Side-chain swaps in a minibinder for a lipocalin-like protein

The target is a lipocalin-like domain-containing protein from Cyclobacteriaceae: MKRHTLLLGILIFSSIFTLQAQSLQENLLGKWKLTRDEGFEYVANSPEFMAGPQEEKDKFFDWMEEVHSKSYKNFYSLDSMTSTIVDRKEIIQEKSVWNVRKTDSVITWKIRFAPKVIQAKVIKITDQELILGYLNQDQTLGRFKTFYKKEETN

The starting binder is: MTRKEKLKSVYRLALAFIDLMFENQASKNNPEERKKQKKEAKEFLEKQYKEKLKEDDDDLELVIGFLGHRERIPYL

Folding the sequences together gives this model.
Amino acid sequence: MKRHTLLLGILIFSSIFTLQAQSLQENLLGKWKLTRDEGFEYVANSPEFMAGPQEEKDKFFDWMEEVHSKSYKNFYSLDSMTSTIVDRKEIIQEKSVWNVRKTDSVITWKIRFAPKVIQAKVIKITDQELILGYLNQDQTLGRFKTFYKKEETN
Amino acid sequence: MTRKEKLKSVYRLALAFIDLMFENQASKNNPEERKKQKKEAKEFLEKQYKEKLKEDDDDLELVIGFLGHRERIPYL
């Protein structure tokens, strides 16, 4: 009894290690479409924005909808990605090299010609859903998360 | 819309983005410093807005700054 219970515990533990040994990089592979951005929602509900005319609100919501429809992260190989960034009113595509810091599940990449490394913590990942939280300069997790749905490969 | 109305629209949006940045990037160790930084960011924006009201060009962007970062807020 004791020896069989210990062996079963070791086998379960080894299986958990094997599952955790599958890389987060492999789970991230594919194209992820932006579905929700908590930062945009916060702006939309701010007192200063809400005090403005309905026409300005309508323009912001139209722009937000355009950003959601066009924004993505595509981890097309284990070290390379294409993503969108918003520059003023434009939504532009940028290629980057990406890495994962396994200790805290943080994706890192550089914006071309900028000194800044972007750090995004993986809050949740499934076959169909990805939730990211960005790190502040002081390495604290930012309040606002971004939500993605995995696109079909066809 | 007039230039002045468009610029007011940008100003409102910029104020909302300052609130966003404060909530996301504010100092964890000193809530009074956090409030001071937010106030200073809004004062800088207001000064810029008042100066741009006097201009007659098509440049409608306002710049917000927080903790050494700058963002440009366009007319949508």

Every structure and every effect on binding described here is a computed prediction, not a measurement.

How does Glu5→Asp + Asn24→Val + Tyr75→Phe affect recognition of the target? In the starting binder, our template, Glu5 has no steady contact, Asn24 hydrogen-bonds to target Asn136 and Arg143, and Tyr75 to target Lys59.

Predicted recognition suffers badly. Asp5 grazes target Glu56, Val24 keeps only its packing against target Phe144, and Phe75 loses the Lys59 bond. The missing hydrogen bonds are a likely cause.

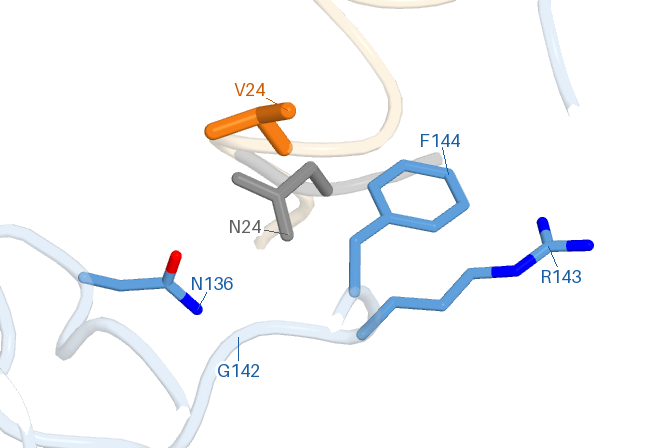
Asn24→Val is shown with the old side chain gray, the new one orange, and target Asn136, Gly142, Arg143 and Phe144 blue. Here and below, any dashes link polar atoms that lie close in one sampled model; the text follows the consensus of the predictions, so the two can differ.

Would Leu67→Lys + Tyr75→Phe be a step backward? Leu67 brushes target Gln137, while Tyr75 bonds to target Lys59 and, through the backbone, Lys89.

Yes, predicted binding worsens sharply, and the binder cannot be placed reliably. Both designs lacking the Tyr75 hydroxyl fare poorly, which suggests it matters, though neither isolates it.

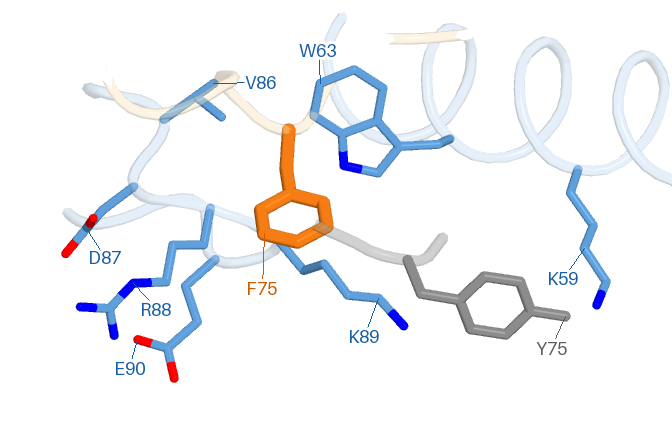
Tyr75→Phe is overlaid on the template's pose near target Lys59, Trp63 and Lys89.

Would Leu15→Tyr + Asn24→Asp + Gln25→Val strengthen the binder's grip? Leu15 rests on target Glu48, Asn24 bonds to the backbone of target Arg143, and Gln25 lies against target Asn136.

No, the modelled grip is far weaker, with no dependable bound structure. Aspartate lacks asparagine's side-chain hydrogen-bond donor, so it may be unable to hold the target's backbone.

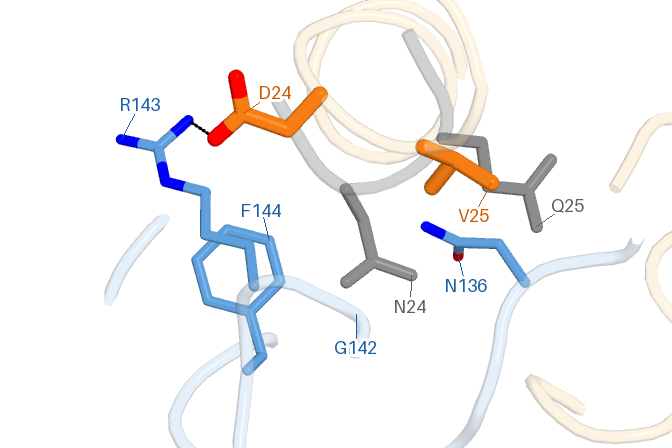
Asn24→Asp + Gln25→Val appears beside target Asn136, Gly142, Arg143 and Phe144.

Is binding preserved with Lys28→Arg + Tyr75→Arg? Lys28 has no steady partner, and Tyr75 bonds to target Lys59 and Lys89.

No, it is predicted to fall greatly, and the docking is uncertain. Arg75 would bring a positive charge toward two target lysines, so repulsion is plausible.

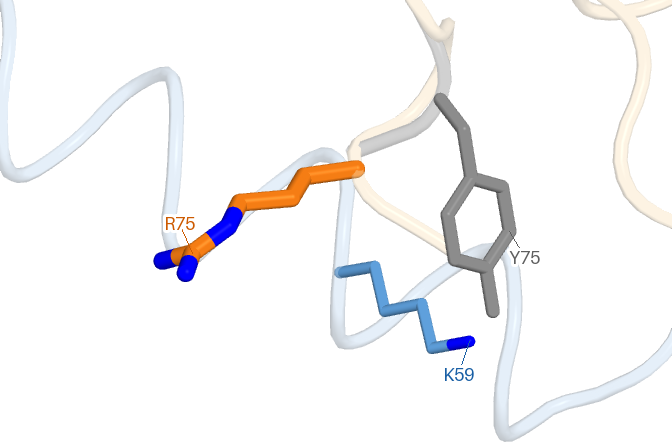
Tyr75→Arg is shown with target Lys59.

What does Phe17→Arg + Leu20→Asn + Arg72→Trp do to recognition? Phe17 touches target Val43, Leu20 nestles among target Gly39, Tyr42, Val43 and Phe144, and Arg72 lies against the similarly charged target Arg88.

Computed recognition suffers severely, and no clear binding mode emerges. Putting polar groups on the hydrophobic face of the binder's first helix probably outweighs any relief from repulsion at position 72.

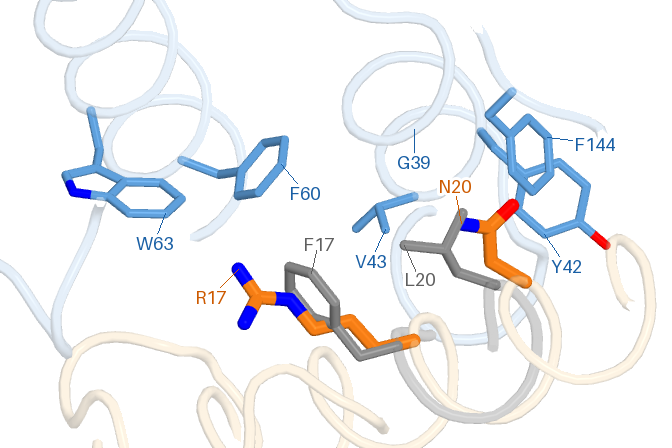
Phe17→Arg + Leu20→Asn is overlaid on the template's pose near target Tyr42, Val43, Phe60 and Phe144.

Would Leu15→Ile + Leu20→Val + Glu23→Asn set the binder back? Leu15 meets target Glu48, Leu20 fills the hydrophobic patch around target Val43, and Glu23 forms a salt bridge with target Arg143.

Yes, predicted binding is much worse. Ile15 still meets Glu48, but the shorter Val20 no longer reaches target Gly39. Asn23 trades the salt bridge for a hydrogen bond to target Tyr42, and contacts with target Asn136 and Gln137 are lost elsewhere. Reduced reach and the missing charge may both contribute.

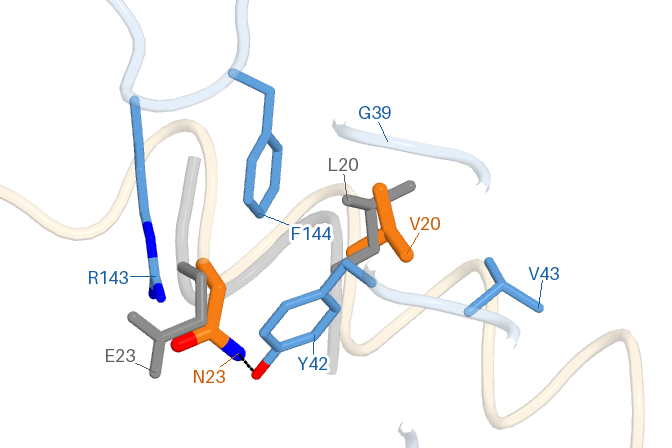
Leu20→Val + Glu23→Asn appears with target Gly39, Tyr42, Val43, Arg143 and Phe144.

Would Leu13→Met + Leu76→Glu tighten the grip? Leu13 leans on target Phe60, and the binder's terminal Leu76 on target Phe60 and Trp63.

No, the expected grip weakens greatly, leaving the binder's position in doubt. Glutamate probably suits this aromatic surface poorly, since burying a charge costs favorable interactions with water.

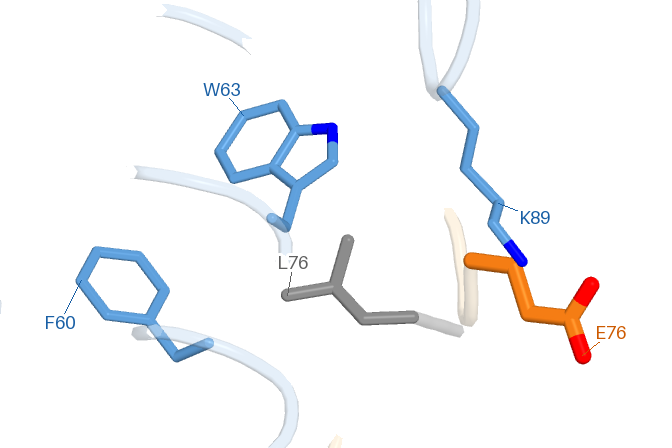
Leu76→Glu is overlaid on the template's pose beside target Phe60, Trp63 and Lys89.

Does binding survive Ser9→Ala + Leu20→Met + Leu62→Glu? Ser9 hydrogen-bonds to target Glu56, Leu20 occupies the hydrophobic patch, and Leu62, on the binder's first strand, has no steady contact.

Yes, predicted binding is essentially preserved, and the template stays as it is. Met20 keeps all of leucine's partners, Ala9 touches target Pro53 and Glu56 without the bond, and Glu62 grazes target Arg88. The binder shifts, so that its Phe17 gains target Phe40 and Phe60 while its Arg12 loses a salt bridge to Glu56. Gains and losses may cancel.

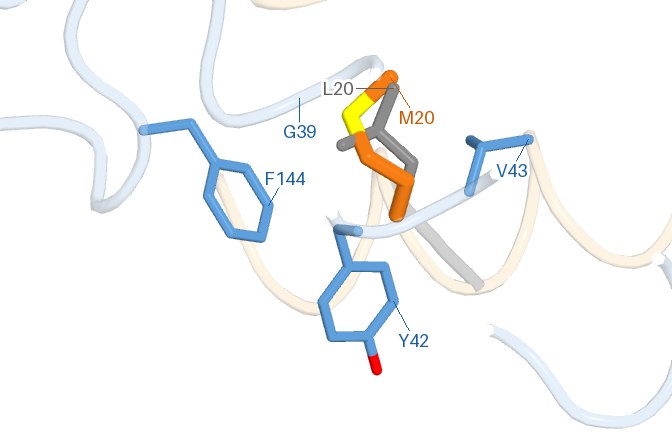
Leu20→Met is shown among target Gly39, Tyr42, Val43 and Phe144.

How is recognition affected by Ala16→Glu + Leu20→His + Asn24→Phe? Ala16 lightly touches target Val43, Ser46 and Phe49, Leu20 sits in the neighboring patch, and Asn24 bonds to the target's backbone.

Recognition is predicted to suffer greatly, with no trustworthy placement. The swaps put polar groups against a largely nonpolar surface and remove a hydrogen-bonding amide, and either could be responsible.

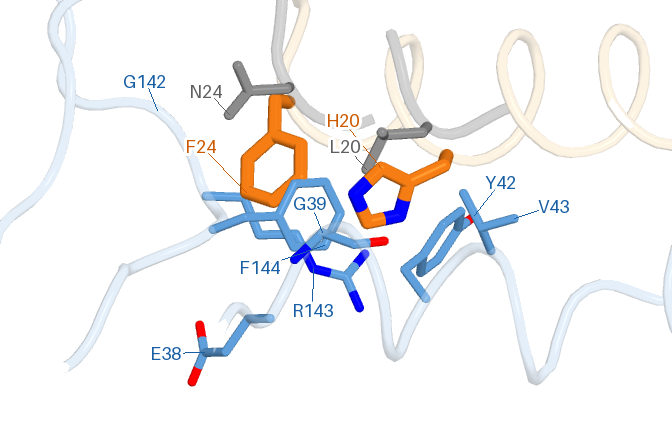
Leu20→His + Asn24→Phe is overlaid on the template's pose near target Tyr42, Val43, Arg143 and Phe144.

Would Met21→Val + Leu62→Glu be a step backward? Neither binder residue makes steady contact with the target.

Yes, modelled binding worsens drastically, and the complex is unresolved. The contacts do not explain this. Glu62 was tolerated in different company, so valine's low helix propensity or a disturbance of the binder's own packing may be involved.

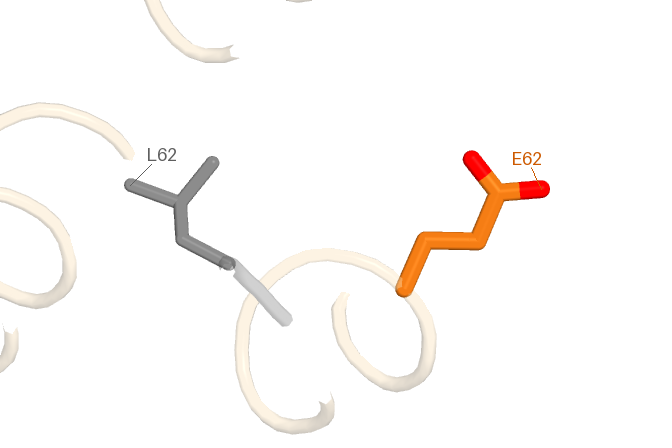
Leu62→Glu is overlaid on the template's pose, with no target residue near enough to draw.

Would Met1→Asn + Leu15→His + Leu20→Trp strengthen the grip? Met1 touches target Glu55, Leu15 target Glu48, and Leu20 the patch between target Gly39 and Phe144.

No, the predicted grip is much weaker, and no reliable arrangement is found. Tryptophan may be too bulky for the patch, although the other swaps could share the blame.

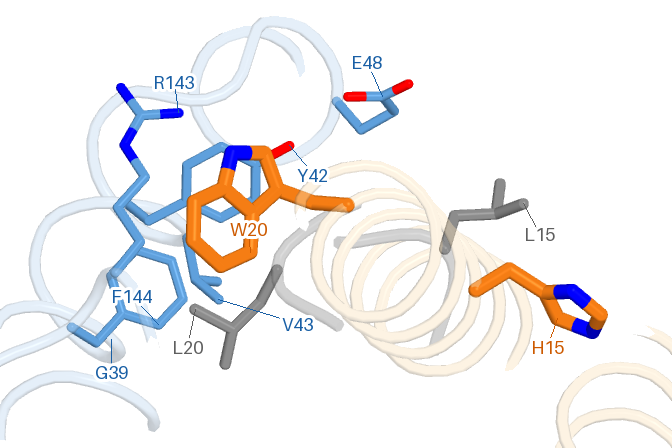
Leu15→His + Leu20→Trp appears with target Tyr42, Val43, Glu48 and Phe144.

Is binding preserved with Leu20→Trp + Glu23→Ser + Arg72→Leu? Leu20 and Glu23 both touch target Tyr42 and Phe144, Glu23 pairs with target Arg143, and Arg72 rests on target Arg88.

No, computed binding drops steeply, again without a credible docking. Crowding by Trp20 remains a plausible cause, now compounded by removal of the charge that paired with Arg143.

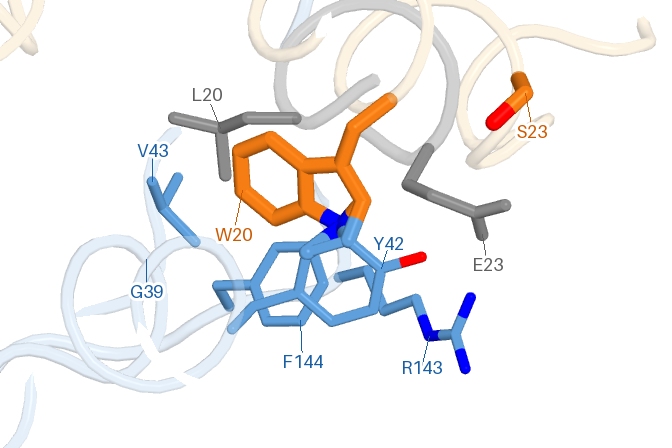
Leu20→Trp + Glu23→Ser is shown near target Tyr42, Val43, Arg143 and Phe144.

What effect does Ala16→Val + Pro74→Arg have on recognition? Ala16 only skims target Val43, Ser46 and Phe49, while Pro74, in the binder's tail, lies against target Arg88 and Lys89.

Predicted recognition suffers heavily. Val16 presses on Val43 and Ser46, but binder Leu13, Leu15 and Leu20 lose target Phe60, Glu48 and Val43 respectively, as though valine props the helix away. Arg74 also sets a positive charge beside Arg88, which may add to the damage.

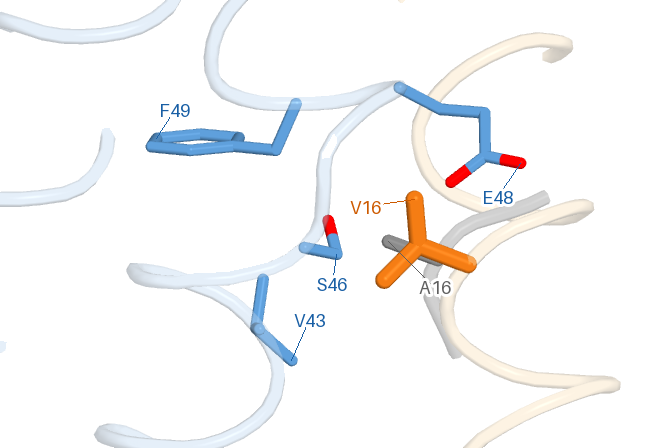
Ala16→Val appears beside target Val43, Ser46, Glu48 and Phe49.

Would Leu20→Met + Asn30→Thr set the binder back? Leu20 contacts target Gly39, Tyr42, Val43 and Phe144, while Asn30 sits in a loop with no steady partner.

No, it is a predicted step forward, and this design becomes the template. Met20 keeps the same partners, and Thr30 gains none. Binder Leu13 now reaches target Phe49 and binder Phe17 reaches target Phe60, though Asn24 loses its backbone bond to target Asn136. Flexible methionine may let the helix settle better, but it is not tested alone, and its earlier design only broke even.

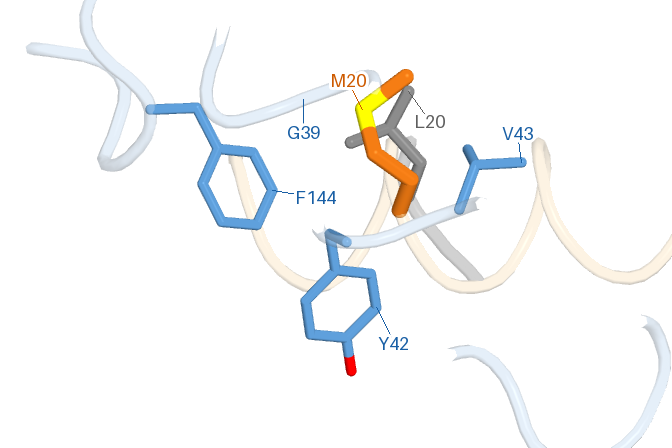
Leu20→Met is shown against target Gly39, Tyr42, Val43 and Phe144.

Would Lys28→Ser + Asn29→Phe + Gln37→Lys strengthen the grip? In the new template, Lys28 brushes target Asp138, and the other two have no steady contact.

Yes, predicted binding strengthens, and all three swaps join the template. Ser28 hydrogen-bonds to target Asp138 and Thr140, while Phe29 and Lys37 make no steady contact. A short hydroxyl side chain seems to suit this polar target loop. It may outweigh the loss of binder Ala26's backbone bond to Thr140 and the approach of binder Asp19 to target Glu48.

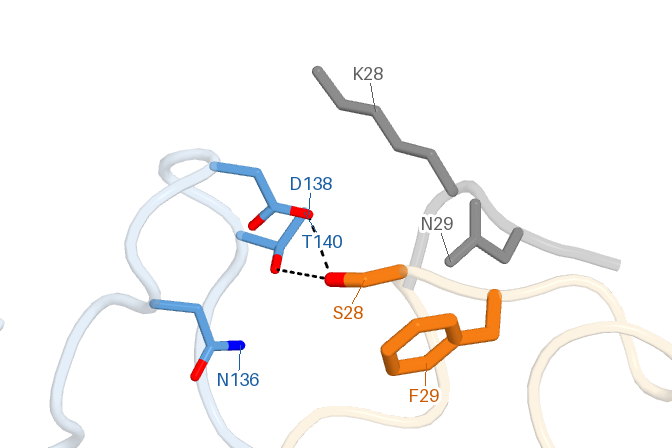
Lys28→Ser + Asn29→Phe appears with target Asn136, Asp138 and Thr140.

Does binding hold up with Met1→Phe + Phe17→Leu? Met1 now only grazes target Glu55, and Phe17 spans target Val43 and Phe60.

No, it is expected to be greatly reduced. The binder shifts, with Phe1 on target Gly52 and Pro53 and Leu17 on target Trp63, and packing against target Arg88 and Gln137 is lost elsewhere. The ring at position 17 may keep the helix aligned, or Phe1 may draw it out of place.

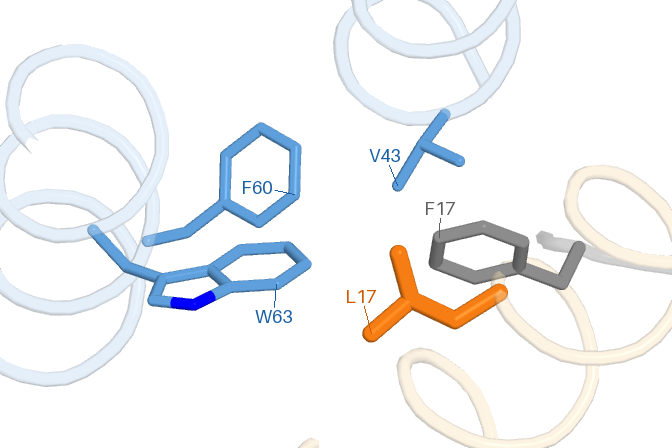
Phe17→Leu is shown with target Val43, Phe60 and Trp63.

How does Met1→Lys + Glu23→Arg + Asn24→Phe change recognition? Met1 skims target Glu55, Glu23 pairs with target Arg143, and Asn24 bonds to the backbone of target Arg143 and Phe144.

Modelled recognition suffers severely, and the binder finds no dependable position. Arg23 would face a like charge, and phenylalanine's side chain cannot replace the amide's bonds, so both probably hurt.

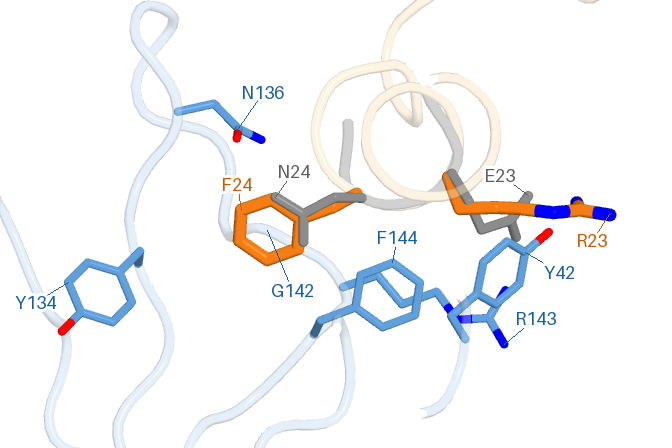
Glu23→Arg + Asn24→Phe is overlaid on the template's pose near target Tyr42, Asn136, Arg143 and Phe144.

The best design by predicted binding carries Leu20→Met + Lys28→Ser + Asn29→Phe + Asn30→Thr + Gln37→Lys: MTRKEKLKSVYRLALAFIDMMFENQASSFTPEERKKKKKEAKEFLEKQYKEKLKEDDDDLELVIGFLGHRERIPYL

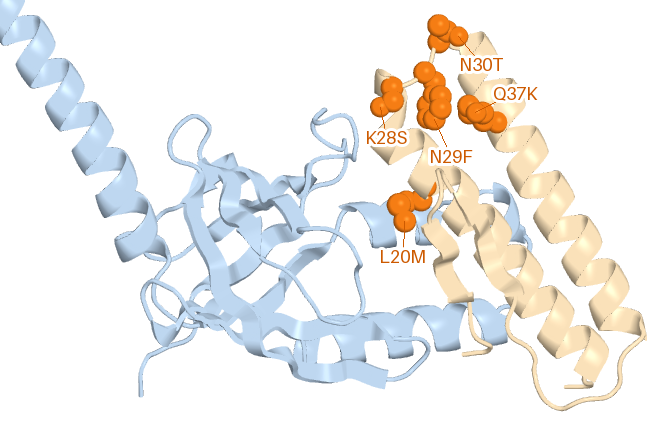
The whole complex shows the target pale blue, the binder pale orange, and side chains changed from the start as orange spheres.

The predictions favor a binder whose first helix lays a hydrophobic face across target Tyr42, Val43, Phe49, Phe60 and Phe144. That face has Leu13, a small Ala16, an aromatic Phe17, and methionine or leucine at position 20. Around it, they favor matched polar groups: Ser9 and Arg12 for target Glu56, an acidic Glu23 for target Arg143, the Asn24 amide for the adjoining target backbone, and a short Ser28 for target Asp138 and Thr140. In the binder's tail, they favor Pro74 against target Arg88 and Lys89, Tyr75 bonded to target Lys59, and a nonpolar Leu76 on target Phe60 and Trp63.

They disfavor designs with charges on the hydrophobic contacts, extra bulk at position 16, a shorter, polar or very large residue at 20, no amide at 24, or positive charge at 23, 74 or 75, where the target is already basic. Because every design combines swaps, each of these single-position preferences remains an inference.